# Pairing a minibinder with the strands of a Brevundimonas putative glycoside hydrolase

An arginine near the start of the target chain marks this site, its long, charged side chain set on a strand that offers backbone hydrogen bonds. The target is a putative glycoside hydrolase from Brevundimonas, possibly a single domain of it, and the binder has 82 residues. All structures and binding outcomes here are computed, with no measurements behind them.

Target sequence: GQESARALTFSQGGGQAMIVAQPVDLTRQSNGEMAIAFRYRVDARAEGPVFLTLGAGSVDISGLIGAAPVGEWRTLKVRLSCLRDRGADIAAVDQPWGLRTNADFAVTVEDIRLASNEGDAVCPTQ

Starting binder: QPLRSASLPGTPGNIHFVESLSGDGLLHALIDPADERSDAPTVRVRIRKYDRDGRLLAVYEREIRKSDPRALARLALSIFEE

Modelled complex:
């Protein structure tokens, strides 16, 4: 069925949310500039850094999260190559999406997918 | 469309919300931050398994190695396959 939204609340020193799956090889997709994409709505400001994760790979998305108005839906696309270059074992992905923070934070997410880079995928430098 | 909430009542410790790609259910994996920060090579994980409707199905306690970035994912998959 169609995936529904997930309301995530991190408290008492933060935490991690993740999707798990049998390992899949995304090497071709990372070379083809594909991205992990999702819609999000910040429900409460993060009190510290927030990372998007793919397996052991992580990208600091704090700047993007901080720029989004509370209660407003936004879309984020992060290139797979960005996660590969930052620690993901792209040939054996068993955690295709996750968020990690060590701070209080609340966010609702939906529509997590592998997507084409249509000029809108990023690789945050922060 | 109904929201799937991963916001369950707060329990002390790091809460890891773990969902299978197929959407079969949800796990809450709880790791005490003090244990996670310690020098011990493993950490105890308390896992609550829920069905799609949010009913608690089972509770597990397991140990995982801190140095293995895939340990929680493998544990979660094994629990989903039970």
């Amino acid at each position: 069925g169609q995936e529904s939204a997930r309301a995530l609340t991190f408290s008492q020193g933060g935490g991690q949310a993740m999707i798990v799956a049998q390992p899949v090889d995304l090497t071709r997709q990372s070379n083809g500039e594909m991205a992990i994409a999702f819609r999000y709505r910040v429900d409460a400001r993060a009190e510290g850094p927030v990372f998007l994760t793919l397996g052991a790979g992580s990208v600091d998305i704090s700047g993007l999260i901080g720029a989004a108005p509370v209660g407003e839906w936004r879309t984020l696309k992060v290139r797979l190559s960005c996660l590969r270059d930052r620690g993901a074992d792209i040939a054996a992905v068993d955690q295709p999406w996750g968020l990690r923070t060590n701070a209080d934070f609340a966010v609702t997410v939906e529509d997590i997918r592998l997507a084409s880079n249509e000029g809108d995928a990023v690789c945050p430098t922060q | 469309q109904p929201l799937r909430s991963a916001s369950l009542p707060g329990t002390p410790g790091n809460i890891h919300f773990v969902e299978s790609l197929s959407g079969d259910g949800l796990l809450h994996a709880l790791i005490d931050p003090a244990d996670e920060r310690s020098d011990a090579p493993t950490v105890r994980v308390r896992i609550r398994k829920y069905d799609r409707d949010g009913r608690l199905l089972a509770v597990y306690e397991r140990e995982i190695r801190k140095s293995d970035p895939r340990a929680l994912a493998r544990l979660a998959l094994s629990i989903f396959e039970e």

The starting binder's first strand pairs with target Ala5 and Ala7. Its second strand and the following loop run along target Gln16 to Val20, with binder Glu19 forming a salt bridge to that arginine, Arg6. Its second helix covers target Val20 to Gln22 and reaches Asp89 and Asp94.

Every mutation is in the binder. Each variant is built on and compared with the baseline, the best design so far.

## The acidic patch and the loop

Swap in p.His16Ile and p.Arg70Asp and the binder is predicted to bind much like the baseline, which stays. Binder Ile16 keeps histidine's packing on target Gln16 and adds Met18. Binder Asp70 gives up the salt bridges to target Asp89 and Asp94 and puts like charges close together, while the first strand's bonds to target Ala7 disappear. Better packing may offset these losses, or the salt bridges may be worth little here.

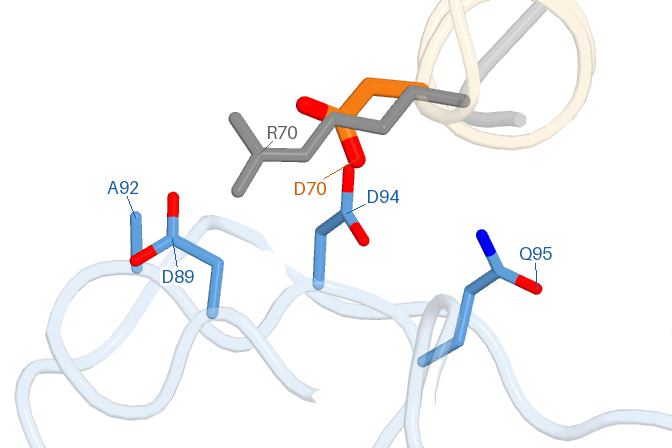
The p.Arg70Asp mutation beside target Asp89, Ala92, Asp94 and Gln95, with the old side chain gray, the new one orange and target residues blue. Throughout, dashed lines are the polar contacts of just the one model drawn; the discussion ignores those that don't recur across predictions.

For the variant with p.Leu21Glu and p.Arg70Lys, we'd expect binding far weaker than the baseline's. No reliable pose emerges. Lysine keeps the positive charge at binder position 70, so suspicion falls on the glutamate, which replaces a leucine packed against target Ile19 and Ala21.

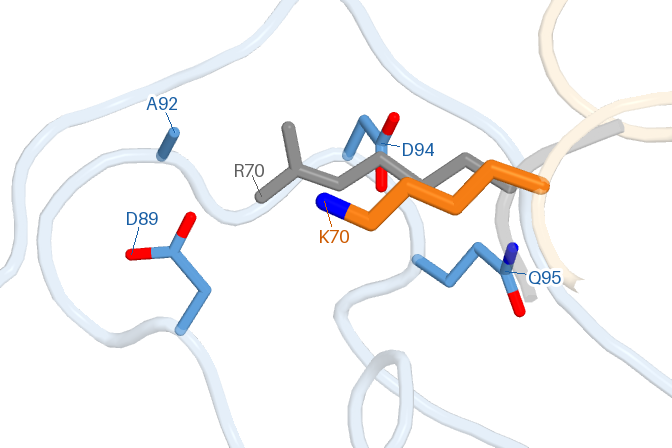
The p.Arg70Lys mutation near target Asp89, Ala92, Asp94 and Gln95.

## The helix over target Val20

Introduce p.Gln1Ile, p.Glu19Tyr, p.Leu77His and p.Phe80Leu and what you get is a steep decline in predicted binding. The binder cannot be placed with confidence. It loses the charge that paired with target Arg6, and both Leu77 and Phe80, which covered target Val20, change at once. Any of these could contribute; binder Gln1 made only a glancing contact.

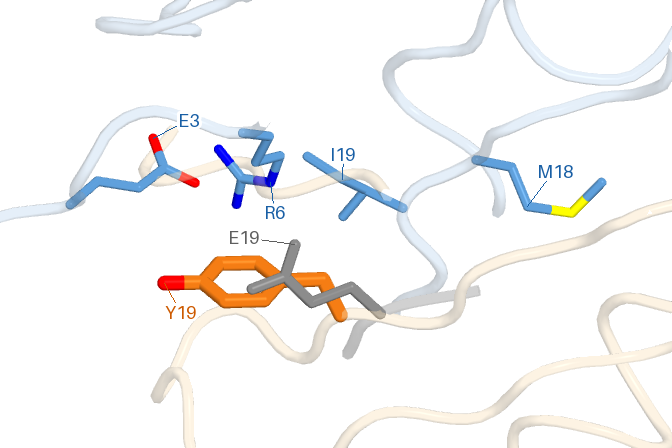
The p.Glu19Tyr mutation, overlaid on the earlier pose, with target Glu3, Arg6, Met18 and Ile19.

Swap in p.Leu3Gln, p.Ala6Met, p.Ala76Arg and p.Leu77Phe and the design ends up a much weaker predicted binder. Its pose is uncertain. In the baseline, binder Leu3 and Ala6 lie along the target's first strand, while Ala76 and Leu77 rest on target Val20. Arginine and phenylalanine may crowd that small hydrophobic contact.

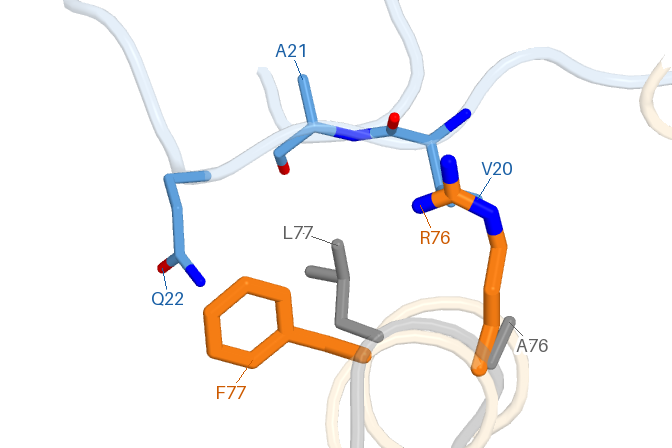
The p.Ala76Arg and p.Leu77Phe mutations, overlaid on the earlier pose, with target Val20, Ala21 and Gln22.

For the variant with p.Pro12Ile, p.Glu19Lys, p.Ser20Gly and p.Glu81Pro, binding is expected to fall far below the baseline's. No dependable complex is modelled. The binder loses the side chains that bonded to target Arg6 and Gln22. Glycine could also loosen its loop, and proline could disturb the end of its helix.

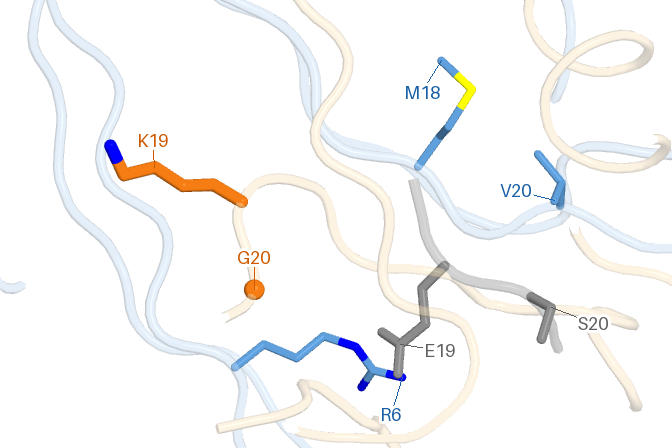
The p.Glu19Lys and p.Ser20Gly mutations, overlaid on the earlier pose, with target Arg6, Met18 and Val20.

Introduce p.Val18Thr and p.Leu77Arg and predicted binding declines. The placement is again unreliable. Binder Val18 packed on target Met18 and Val20, and Leu77 on target Val20 to Gln22, so both mutations plausibly bring polar groups to a surface that suits hydrocarbon.

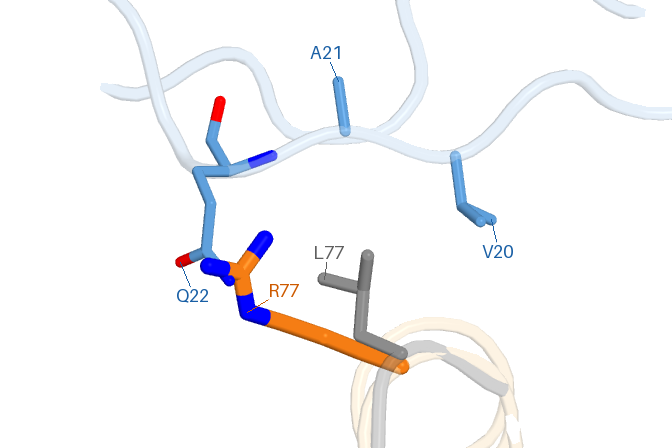
The p.Leu77Arg mutation, overlaid on the earlier pose, with target Val20, Ala21 and Gln22.

Swap in p.Gly13Pro, p.Phe17His, p.Ser20Ile and p.Ala73His and the binder is predicted to be weaker than the baseline. There is no trustworthy pose to inspect. Histidines replace binder Phe17, which packed on target Ala17, and the small Ala73, which sat against target Gln95. Added polarity or bulk could be responsible, as could the loop mutations.

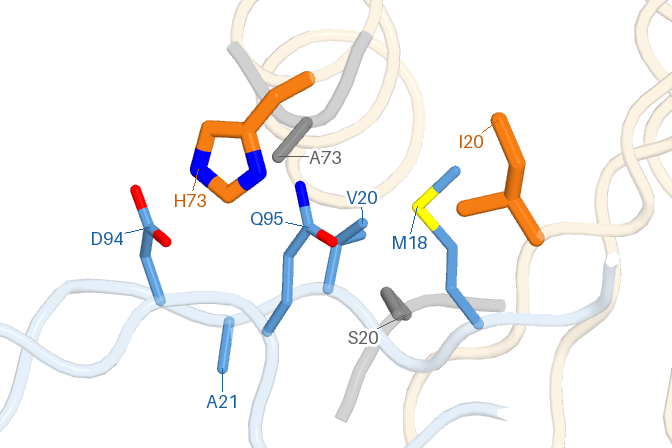
The p.Ala73His and p.Ser20Ile mutations with target Met18, Val20, Ala21, Asp94 and Gln95.

## The second strand and its flanking loops

For the variant with p.His16Val and p.Glu19Tyr, we'd expect binding far stronger than the baseline's, and it becomes the new baseline. Binder Val16 packs on target Met18 as well as Gln16. Binder Tyr19 gives up the salt bridge but still lies against target Arg6, adds Leu8 and Ile19, and keeps its backbone bonds to Met18 and Val20. Binder Phe17 gains target Phe10, although the first strand's bonds to target Ala7 are lost.

Broader hydrophobic packing appears to outweigh the lost polar contacts, though neither mutation is tested alone. The earlier variant containing Tyr19 probably suffered from its other mutations.

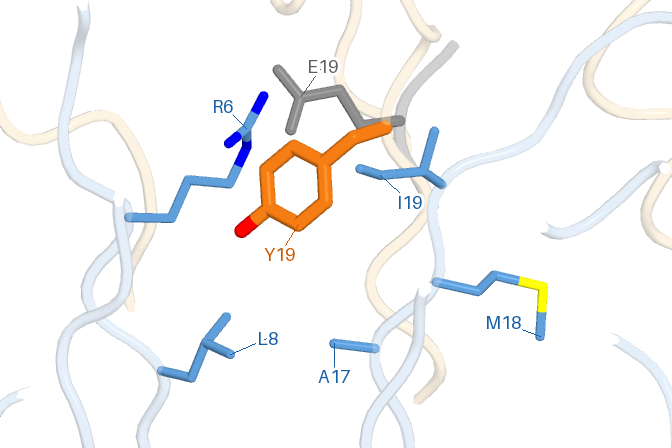
The p.Glu19Tyr mutation among target Arg6, Leu8, Ala17, Met18 and Ile19.

Introduce p.Leu3Ile and p.Tyr19Met and there is no real shift in predicted binding, so the baseline keeps Leu3 and Tyr19. Binder Ile3 reaches target Arg6, where leucine had no stable contact. Binder Met19 retains the backbone bonds and packs on target Arg6, Met18, Ile19 and Trp97, while binder Ala76 leaves target Val20. An aromatic ring therefore seems optional at position 19.

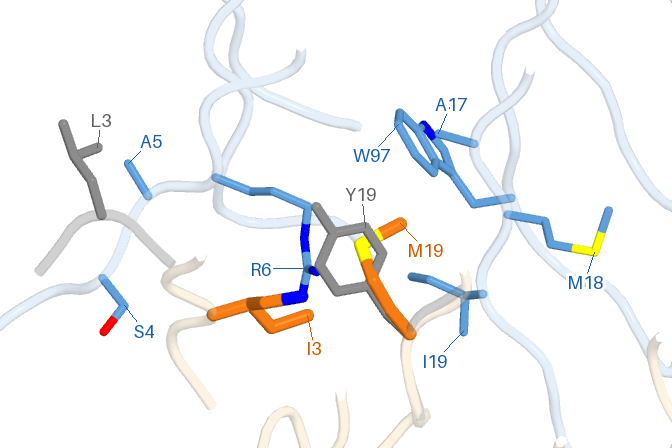
The p.Tyr19Met and p.Leu3Ile mutations with target Ser4, Ala5, Arg6, Ala17, Met18, Ile19 and Trp97.

Swap in p.Gly13Leu and p.Ser20Ile and the design ends up a far weaker binder in the prediction. Binder Leu13 finds no lasting contact. Binder Ile20 packs on target Met18 and Val20, which serine did little to cover, but the pose moves: binder Val16 loses its packing and Ile15 its backbone bond to target Gln16. The new contact seems to come at the expense of the strand's alignment.

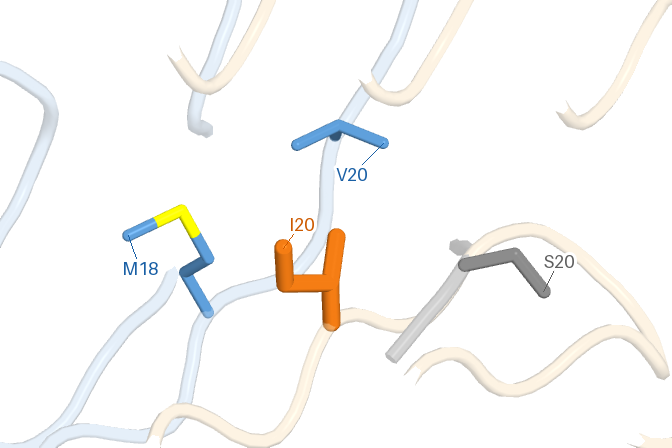
The p.Ser20Ile mutation, with the old binder overlaid on the new pose, beside target Met18 and Val20.

For the variant with p.Ser20Tyr and p.Gly23Glu, expected binding is much weaker than the baseline's. The model settles on no credible pose. Both original binder residues only brushed the target near Arg6, so lost contacts explain little. The loop may need small residues to hold its shape.

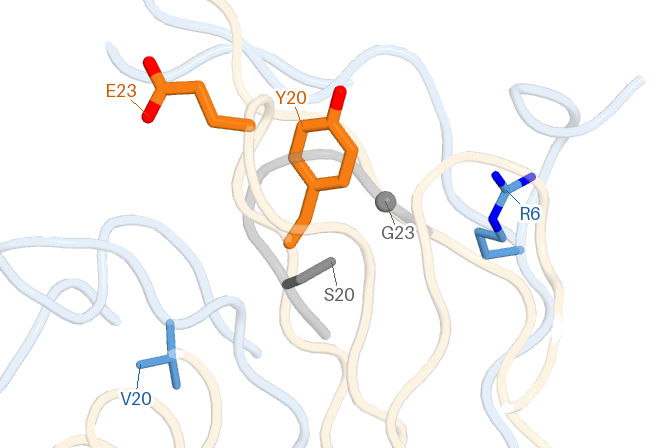
The p.Ser20Tyr and p.Gly23Glu mutations near target Arg6 and Val20.

## The first strand and the groove beside target Phe10

Introduce p.Pro2Ile, p.Leu8Ile, p.Tyr19Arg and p.Ala73Ser and you get an improvement in predicted binding; all four pass into the new baseline. The pose shifts. Where leucine had no stable contact, binder Ile8 packs among target Leu8, Phe10, Gly15, Gln16 and Ala17 and makes backbone bonds to Thr9 and Ser11. Binder Arg4 again pairs with target Ala7. Branched isoleucine favors strand geometry, which may help this arrangement.

Binder Ser73 hydrogen-bonds to target Asp94 and Gln95, where alanine could only pack on Val20 and Gln95. Binder Arg19 gives up tyrosine's packing and bonds to the backbone of target Val20, and Ile2 makes no steady contact. The second strand slides by one residue, so binder Val16 now pairs with target Gln16 and Met18. No single mutation can take the credit.

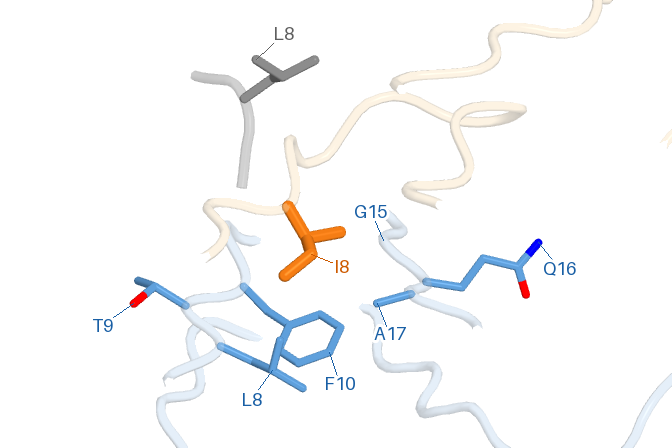
The p.Leu8Ile mutation, with the old binder overlaid on the new pose, among target Leu8, Thr9, Phe10, Gly15, Gln16 and Ala17.

Swap in p.Ile8Gly and p.Arg70Asp and the binder is predicted to be far weaker than the baseline. Its position on the target becomes uncertain. Glycine leaves nothing to fill the groove, and aspartate faces the acidic target Asp89 and Asp94. Since Asp70 was tolerated in an earlier pairing, losing Ile8 is the likelier cause, though the pose has changed since then.

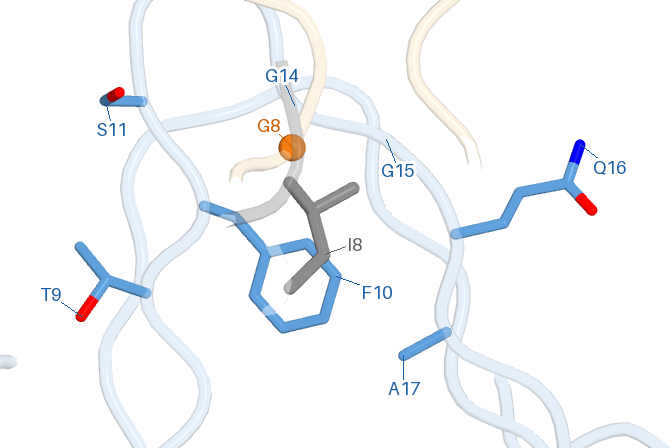
The p.Ile8Gly mutation beside target Thr9, Phe10, Ser11, Gly14, Gly15, Gln16 and Ala17.

For the variant with p.Ser5Gly, p.Ala6Val, p.Arg70Gln and p.Ser73Val, we'd expect binding far below the baseline's. Binder positions 5 and 6 lose their hold on target Arg6, Ala7 and Thr9. Binder Gln70 leaves the aspartates, and Val73 packs on target Asp94 and Gln95 without serine's hydrogen bonds. New bonds to target Arg6 and Gln22 apparently cannot offset losses in both strand and helix.

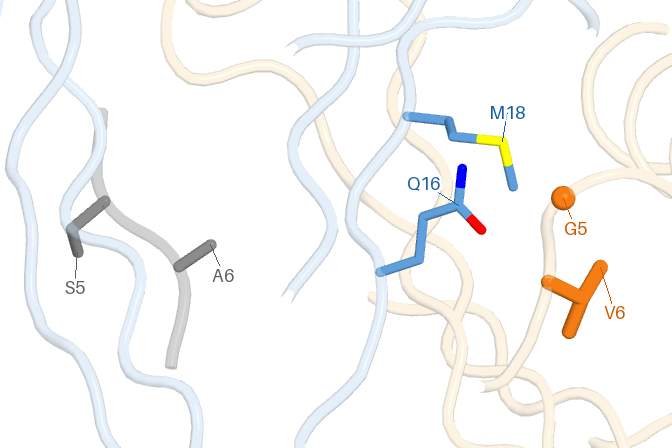
The p.Ala6Val and p.Ser5Gly mutations, with the old binder overlaid on the new pose, and target Gln16 and Met18.

Introduce p.Arg4Ser, p.Ala6Ser, p.Ser22Asn and p.Glu81Ile and predicted binding drops sharply. Both new serines keep the strand paired, and binder Ser6 adds a bond to target Arg6. However, binder Arg4's packing on Arg6 disappears, as do Ser5's bond to it and Ser22's contact with target Ser4. Binder Ile81 makes no steady contact. Backbone pairing alone seems insufficient.

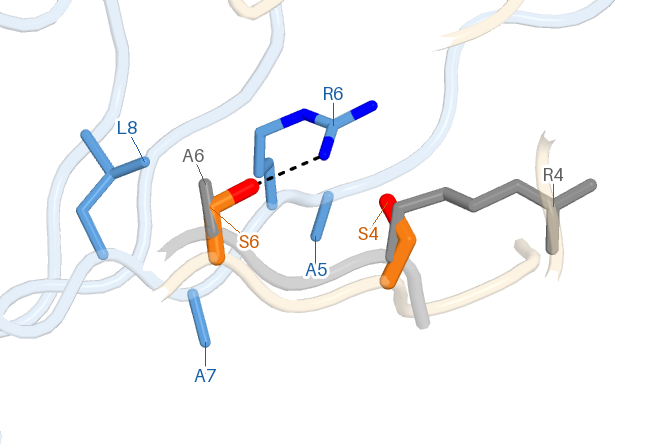
The p.Ala6Ser and p.Arg4Ser mutations along target Ala5, Arg6, Ala7 and Leu8.

Swap in p.Ile8Lys, p.Val16Leu, p.Leu21Arg and p.Ser73Ala and the design ends up with much weaker modelled binding. The pose moves, and the first strand loses its bonds to target Ala7. Binder Lys8 leaves the groove, and Arg21 abandons leucine's packing on target Arg6, Val109, Glu110 and Ile112. Binder Leu16 keeps valine's contacts, while Ala73 loses serine's hydrogen bonds. Charging the two hydrophobic anchors is the most plausible cause.

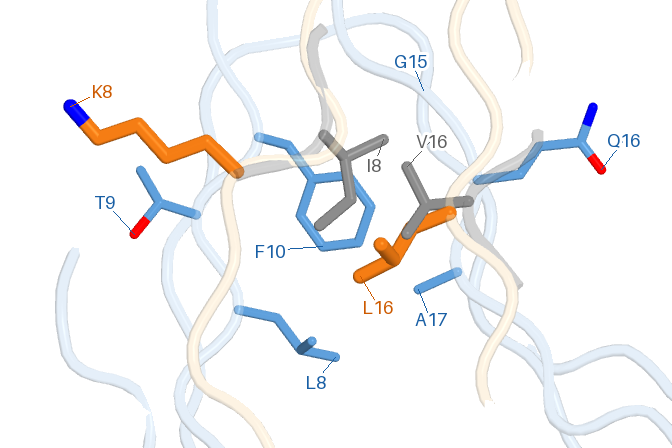
The p.Ile8Lys and p.Val16Leu mutations with target Leu8, Thr9, Phe10, Gly15, Gln16 and Ala17.

For the variant with p.Arg4His, p.Ser22Thr, p.Ala76Val and p.Glu81Phe, expected binding is far weaker than the baseline's. Binder His4 only grazes target Arg6 and no longer pairs with Ala7, and Thr22 loses target Ser4. Binder Val76 still packs on target Val20, and Phe81 remains peripheral. The pose shifts and binder Ser5 and Ile8 shed contacts, suggesting a loosened first strand.

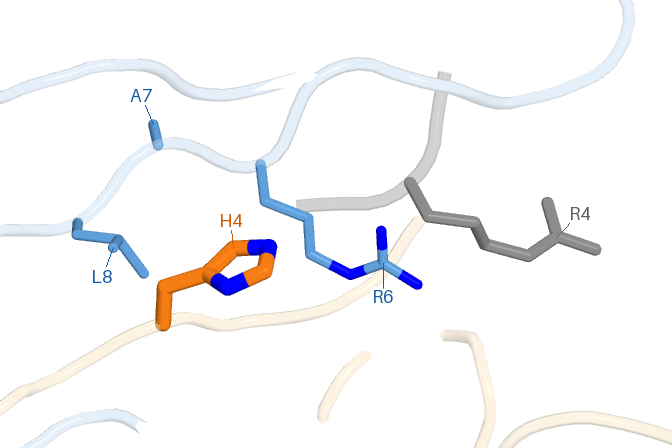
The p.Arg4His mutation, with the old binder overlaid on the new pose, beside target Arg6, Ala7 and Leu8.

Introduce p.Val16Ala and p.Glu81Gln and the result is a large decline in predicted binding. Binder Ala16 keeps its backbone bonds and its contact with target Ala17, and Glu81 hardly reached target Gln22, so the direct contacts do not explain the loss. Alanine's weaker strand preference may matter, as binder Ser5, Ile8 and Arg19 also lose contacts.

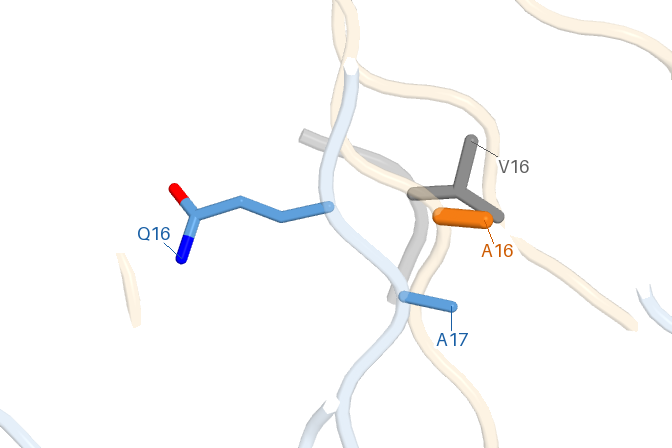
The p.Val16Ala mutation beside target Gln16 and Ala17.

## The whole interface

The best design carries p.Pro2Ile, p.Leu8Ile, p.His16Val, p.Glu19Arg and p.Ala73Ser. It has a confidently modelled interface and is predicted to bind far better than the starting binder.

Final binder: QILRSASIPGTPGNIVFVRSLSGDGLLHALIDPADERSDAPTVRVRIRKYDRDGRLLAVYEREIRKSDPRALSRLALSIFEE

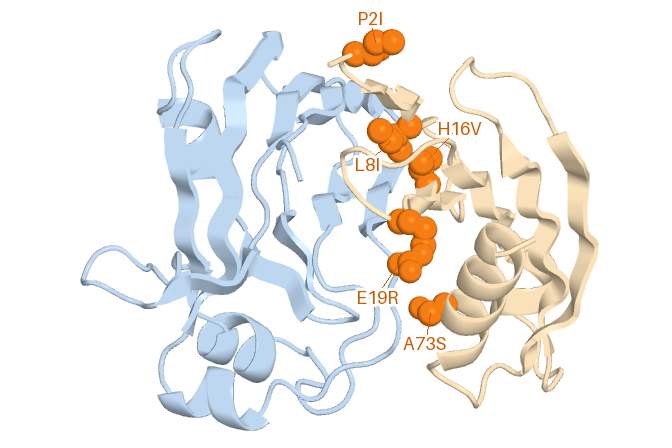
The final complex, with the target pale blue, the binder pale orange and the side chains that differ from the start as orange spheres.

The predictions favor two binder strands paired along target Ala7 to Ser11 and Gln16 to Val20, with branched hydrophobic residues at binder positions 8, 16 and 18. Ile8 fills the groove by target Phe10. Around target Arg6, they favor packing from binder Arg4 and Leu21 and backbone bonds from a loop with small residues at 20 and 23. Position 19 accommodates tyrosine, methionine or arginine, depending on the pose, and needs no salt bridge.

On the binder's helix, they favor Ala76, Leu77 and Phe80 over target Val20, and a small hydrogen-bonding residue at 73 facing target Asp94 and Gln95. Arg70 complements the target's aspartates, though the evidence that it is needed is mixed.

The predictions disfavor charge at binder positions 8, 21 and 77, bulk at 20, and stripping down the side chains at 8 or 16. Each caution rests on variants with several mutations, so it is firmest where different replacements agree, as at 20 and 77.